# Side chain by side chain: a minibinder against McrC

The target is McrC, a subunit of a 5-methylcytosine-specific restriction enzyme from Edwardsiella.

Target sequence: MKGDNRAFSLLFPMEKVFEHYVAKTLREQYAPQVAVHAQVQSKSLVTHADAQWFRLKPDMVMIQGKQVIAVLDTKWKLLDPTLANGADKYALQQSDFYQMFAYGHHYFDQQITVREMFLVYPAHANFTAPIAQHFAFPTPGKPPLRLWVVPFVIDKVNPRLALPEASQLYQACAAAGAVSLSVSG

Starting minibinder sequence: SEERLRRTREMIELAKMSVAMLKAVLADVEERGGTYKKGELGGASAAWLRNVISVLEDIIAELEGQL

Modelled complex:
């Protein structure tokens, strides 16, 4: 019991610290061309008698041209991407997928056709590149919501989010980096 | 503002708690060798733990400078 209580209390601090670190890093690298808004809570899951209930609180959203282009949540867990089968499911948690679906349904403008969400885990020796295939949430009448599982490299010199080249966010971030270099140059 | 300073102090405390925890995990890995075996940090090496601790110490220093 004593060891279990200490393990529970230590997990919570790291989740908050990792979230902070990711948001800070992404702002430094990509703002203002791609803005990073943390601790967003502008949408709710349901209405009841014209009231809004159960605020939806993604860890961060990324914005380009006043449009949300990505919704992100961070998770403090070392994944093993070799668990790529239906029984193990990379050791991903179903409750995280429910949460991301709710975020993706509420946080994108209706005219946006490419709606991408990201679950962000710390990189380590066994997880250095994104899971190559996105997860798709079917949405009748619209292209599916896409969820990518991606590593974040924790490093003093070169911290970075390792994005899949097939993602819209990869392109937006590359363009933001190119603009910053041009202005500096 | 008072709210921004309060949030900064809270983040400093969380980061310090995290360093203490990771140092205990690192000591365990260094004593036994190999990688950490338990829970969400299963697979962590001593090198990975040292890197994360180092980054957290930089975060703490930066946040303390904002006070």

Every structure and change in binding described here is a computed prediction, not a measurement.

## 1. Glu40Leu

The Glu40Leu mutant, built from the starting design, is predicted to be the weaker binder. In the binder's loop, Glu40 rests against target Leu11 and Lys77 and shares a backbone hydrogen bond with Leu78. Leucine keeps the last two contacts, but the binder shifts and its Leu56 leaves target Val17. A purely nonpolar side chain may suit this spot poorly. The starting design remains the parent, the best so far and the basis for the next mutant.

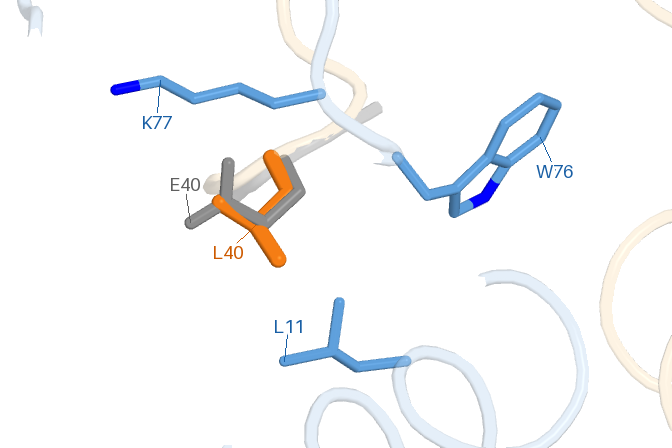
Glu40Leu, with the old side chain in gray, the new one in orange, and target Leu11, Trp76 and Lys77 in blue. The close-ups each come from a single predicted structure, whose polar contacts are dashed; the text follows the consensus of the predictions, so the two can differ.

## 2. Leu63Ser

The binder receives Leu63Ser, and the outcome is a steep decline in predicted binding. Leu63, late in the second helix, only grazes target His20, yet the mutant cannot be placed reliably on the target. So slight a contact hardly explains this; serine may instead weaken the helix or the binder's own packing.

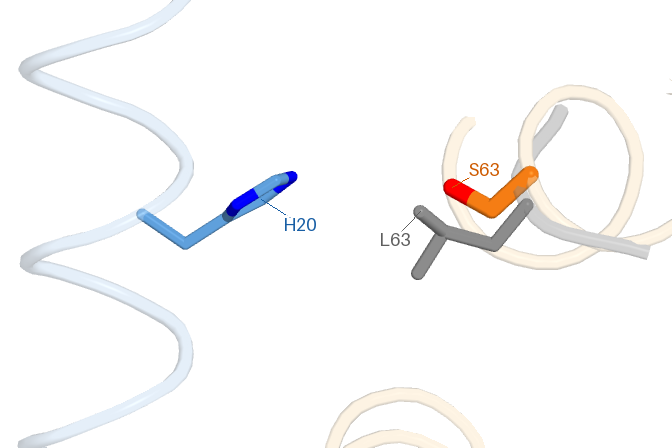
Leu63Ser overlaid on the parent's pose, near target His20.

## 3. Trp48Phe

Modeled next is Trp48Phe, which appears to impair binding. From the second helix, Trp48 nestles among target Trp76, Leu78, Pro122 and His124 and hydrogen-bonds to the backbone of Ala123. Phenylalanine is smaller and has no ring NH to donate, which may be why no dependable binding arrangement emerges.

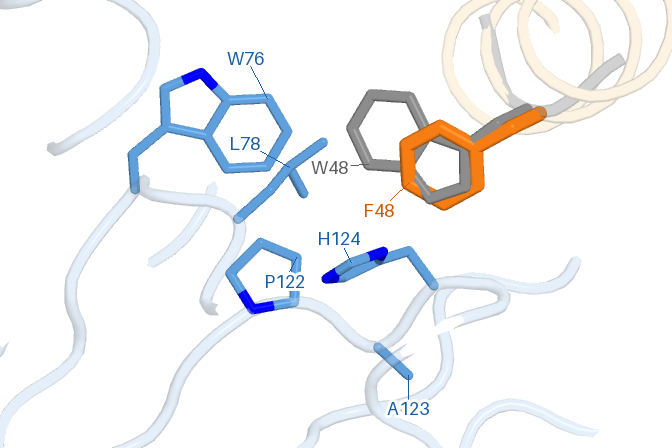
Trp48Phe overlaid on the parent's pose, among target Trp76, Leu78, Pro122, Ala123 and His124.

## 4. Leu41Phe

Within the binder's loop, Leu41Phe sharply decreases predicted affinity. Leucine sits against target Trp76, whereas the mutant's position on the target is uncertain. A broad, rigid ring may fit this space less well.

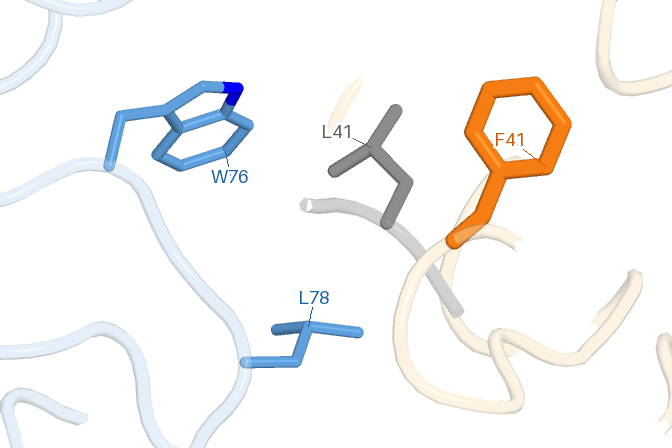
Leu41Phe overlaid on the parent's pose, beside target Trp76 and Leu78.

## 5. Glu40Asn

Built from the same parent, Glu40Asn is predicted to be a much stronger binder. Asparagine gives up target Leu11, keeps the Lys77 contact and the Leu78 backbone bond, and adds a hydrogen bond to the backbone of target Trp76. Its amide can donate a hydrogen bond, as glutamate's carboxylate cannot, and this probably fastens the loop more firmly. This mutant becomes the parent.

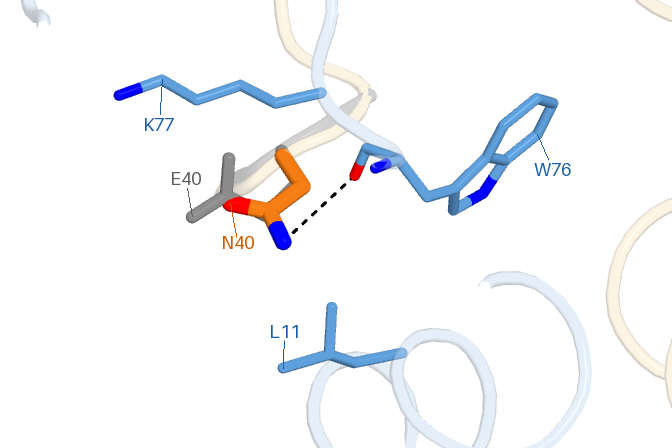
Glu40Asn beside target Leu11, Trp76 and Lys77.

## 6. Ala15Tyr

Ala15Tyr goes into the first helix, and the result is an improvement in predicted binding. Alanine reaches only target Val17, while tyrosine also lies against His20 and hydrogen-bonds to it, a likely source of the gain.

Other contacts adjust: binder Leu22 meets target Met14 and binder Ile59 meets target Lys24, while binder Met11 and Leu56 leave target Val17 and Met14, respectively. Tyr15 is carried forward with Asn40.

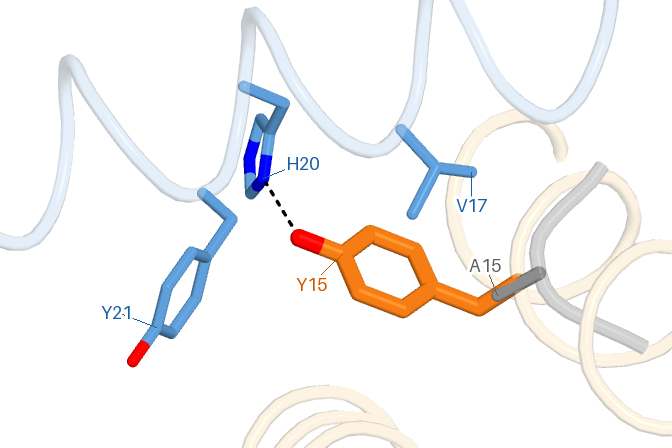
Ala15Tyr facing target Val17, His20 and Tyr21.

## 7. Ser54Tyr

In the model, Ser54Tyr appears to impair binding severely. Ser54, on the second helix, hydrogen-bonds to target Lys156. Tyrosine finds no lasting contact, and the binder docks differently. Both residues carry a hydroxyl, but the ring presumably holds it too far out to serve the same partner.

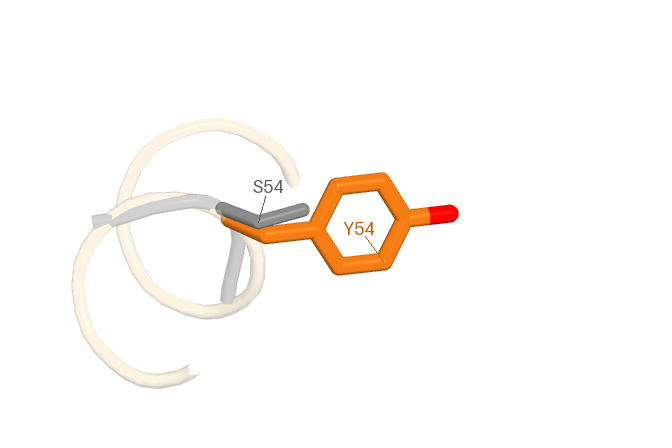
Ser54Tyr, with the parent overlaid on the mutant's pose.

## 8. Tyr15Asn

The Tyr15Asn substitution greatly decreases computed affinity. Asparagine still touches target Val17 but loses both the packing and the hydrogen bond with His20. Binder Leu56 and Ile59 also part from target Val17 and Lys24, respectively. Polarity alone seems insufficient without the ring's reach and surface, and Tyr15 stays.

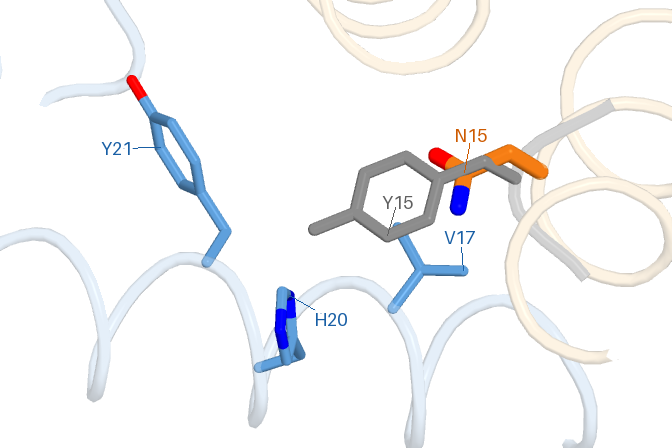
Tyr15Asn facing target Val17, His20 and Tyr21.

## 9. Asn40Leu

The Asn40Leu mutant is expected to bind more weakly than its parent. Leucine preserves the contact with target Lys77 and the backbone bond to Leu78, but its side chain cannot hydrogen-bond to the Trp76 backbone. That supports the idea that this bond is asparagine's main contribution.

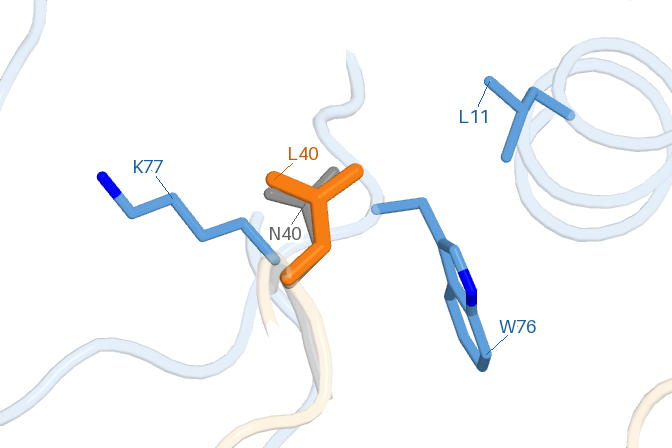
Asn40Leu beside target Leu11, Trp76 and Lys77.

## 10. Leu41Phe

Leu41Phe is now made in the parent carrying Tyr15 and Asn40, and predicted binding declines. This time the ring settles against target Trp76, as leucine does, so no lost partner explains the result. Leucine's advantage in both backgrounds suggests a preference for its shape.

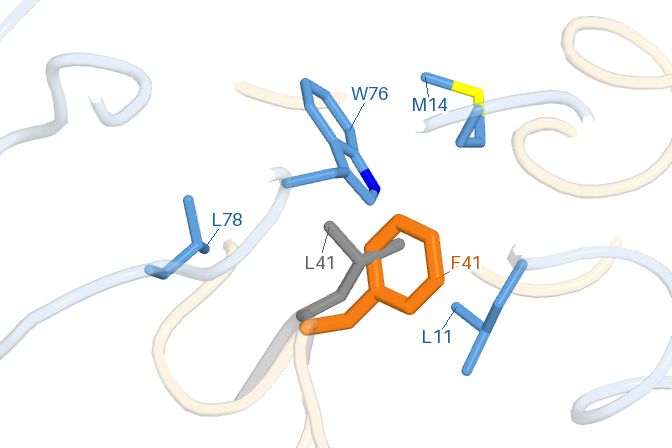
Leu41Phe among target Leu11, Met14, Trp76 and Leu78.

## 11. Gly43Ile

The substitution modeled here is Gly43Ile, and it appears to weaken binding considerably. The loop glycine only brushes target Leu78. Isoleucine makes no consistent contact, and the binder shifts. Glycine permits backbone angles that are difficult for a beta-branched residue, and the loop may depend on that freedom.

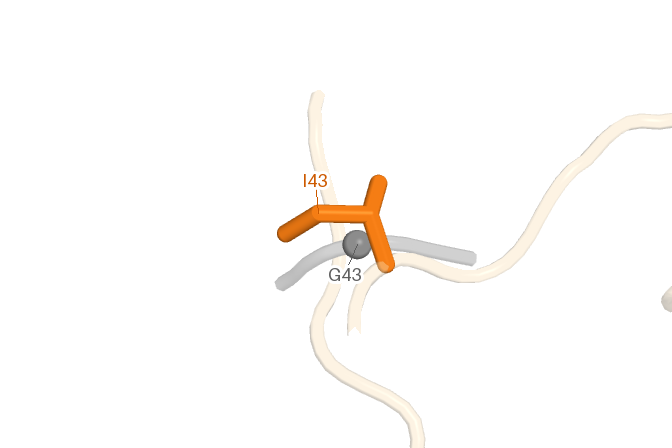
Gly43Ile, with the parent overlaid on the mutant's pose.

## 12. Lys38Phe

In the same loop, Lys38Phe sharply lowers predicted affinity. Neither side chain holds a persistent contact with the target, yet the binder moves and its Ile59 loses target Lys24. The effect may be indirect, perhaps through the loop's shape.

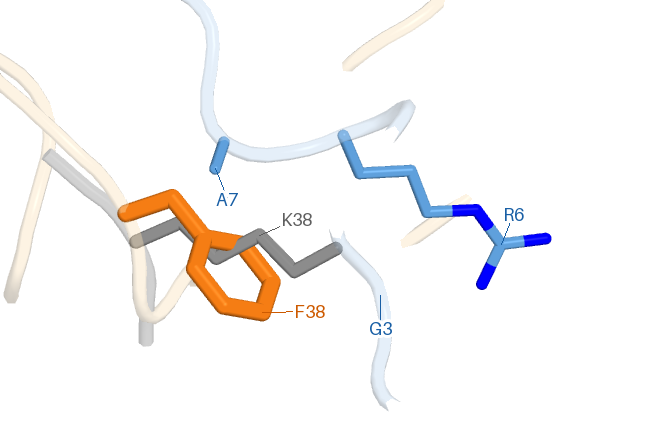
Lys38Phe with target Gly3, Arg6 and Ala7.

## 13. Met21Leu

The Met21Leu mutant is computed to be a far weaker binder. On the first helix, Met21 lies against target Leu10 and Met14. Leucine touches target Met14, Val17, Phe18, Tyr21, Trp76 and Ile154, but with the binder docked differently. Its branched shape may fit the original arrangement poorly. More neighbors for one residue need not mean a better interface.

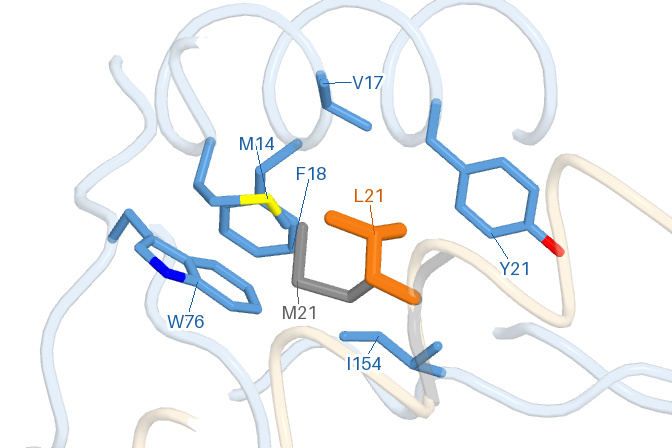
Met21Leu, with the parent overlaid on the mutant's pose, among target Met14, Val17, Phe18, Tyr21, Trp76 and Ile154.

## 14. Ser18Leu

Ser18Leu is introduced into the first helix, and the outcome is a large drop in predicted binding. Serine sits against target Met14, and leucine extends to Val17 as well. Meanwhile, binder Leu56 loses that same Val17, and binder Ile59 loses target Lys24. The added bulk may crowd out the second helix.

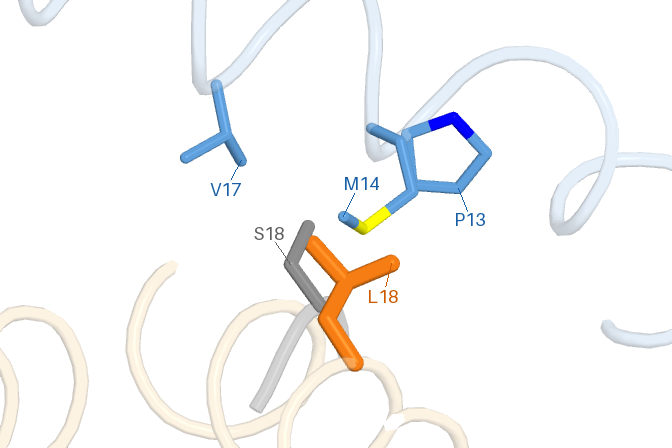
Ser18Leu facing target Pro13, Met14 and Val17.

## 15. Gly42Lys

When Gly42Lys is modeled, it appears to enhance binding. Both residues merely skim target Leu78 from the loop. Elsewhere, binder Leu56 regains target Met14, while binder Ile59 loses target Lys24. The local contacts do not explain the gain, though replacing glycine may steady the loop. Lys42 joins the parent.

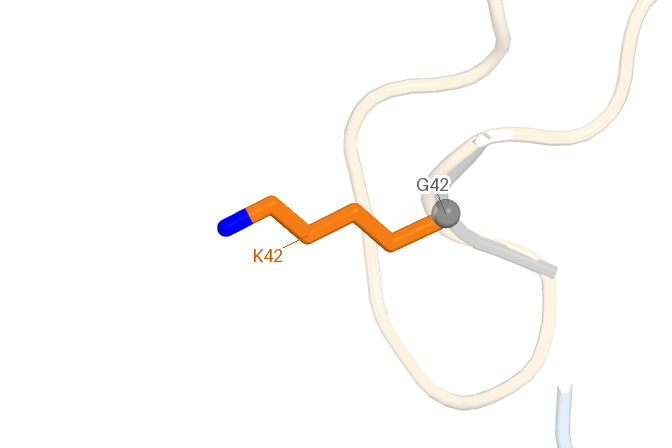
A close-up of Gly42Lys.

## 16. Lys42Ala

Lys42Ala leaves predicted affinity essentially unaltered. Alanine has the same marginal contact with target Leu78 as lysine. This suggests that the earlier gain comes from replacing glycine, with little owed to lysine's charge or length. The parent keeps Lys42.

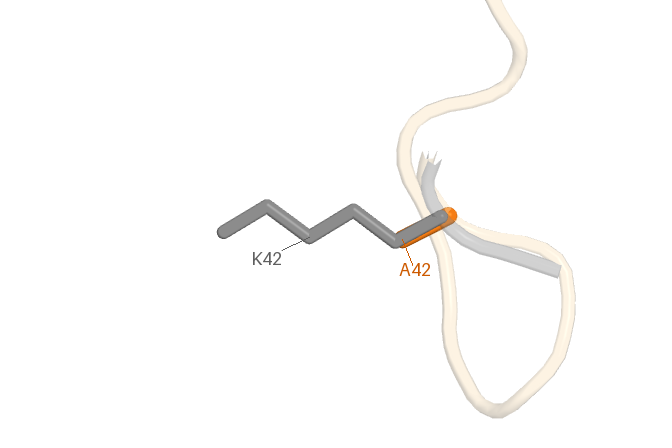
A close-up of Lys42Ala.

## 17. Met21Glu

The Met21Glu mutant is predicted to bind about as well as its parent. Methionine here rests on target Leu10 and Pro13, which glutamate scarcely reaches, so that packing seems dispensable. Unlike leucine, both residues are unbranched at the gamma carbon, which may matter more than hydrophobicity. Met21 is retained.

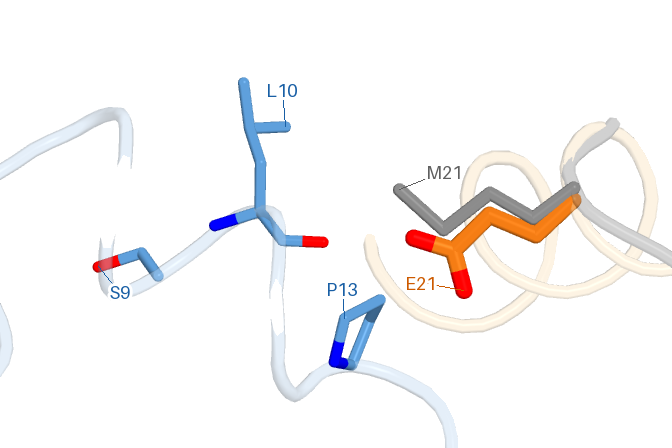
Met21Glu near target Ser9, Leu10 and Pro13.

## The resulting design

The best design is the mutant from step 15, carrying Ala15Tyr, Glu40Asn and Gly42Lys. It is predicted to bind far better than the starting design, and its interface is modeled with confidence.

Final sequence: SEERLRRTREMIELYKMSVAMLKAVLADVEERGGTYKKGNLKGASAAWLRNVISVLEDIIAELEGQL

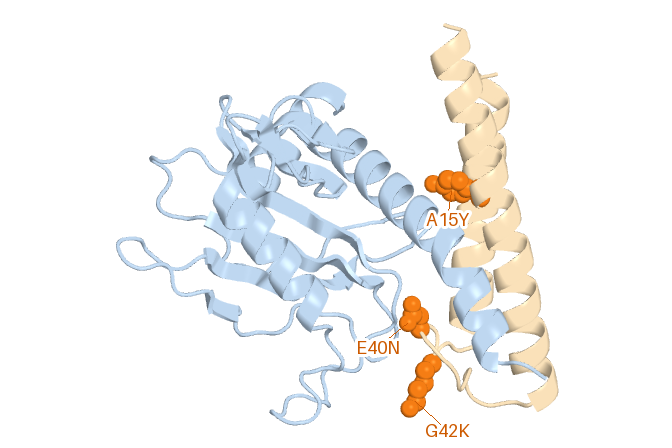
The final complex, with the target in pale blue, the binder in pale orange, and the side chains that differ from the start as orange spheres.

## What McrC wants from a binder

Along target Trp76 to Leu78, the predictions favor a binder loop with a short hydrogen-bond donor, asparagine, at position 40 and leucine at 41. They prefer glycine to isoleucine at 43, but lysine or alanine to glycine at 42. Nearby, binder Trp48 offers both a broad ring and a hydrogen bond to the target Ala123 backbone.

Against the target's helical face, they favor a long, hydrogen-bonding aromatic at binder position 15 to reach target His20, and a small residue at 18 beside target Met14. Binder position 21 accepts methionine or glutamate. On the second helix, they favor the compact hydroxyl of Ser54 for target Lys156.

The final model also sets binder Val52, Val55, Leu56 and Ile59 against target Met14, Val17, Tyr21 and Ile154. Binder Asp58 and Glu62 form salt bridges with target Lys156 and Lys24, respectively. No mutant tests these positions.

The predictions argue against extra bulk at binder positions 18, 41, 43 and 54, and against leucine at 21 or 40. They also advise care at the margins, where binder Lys38 and Leu63 make little or no contact with the target, yet Lys38Phe and Leu63Ser both carry a heavy predicted cost.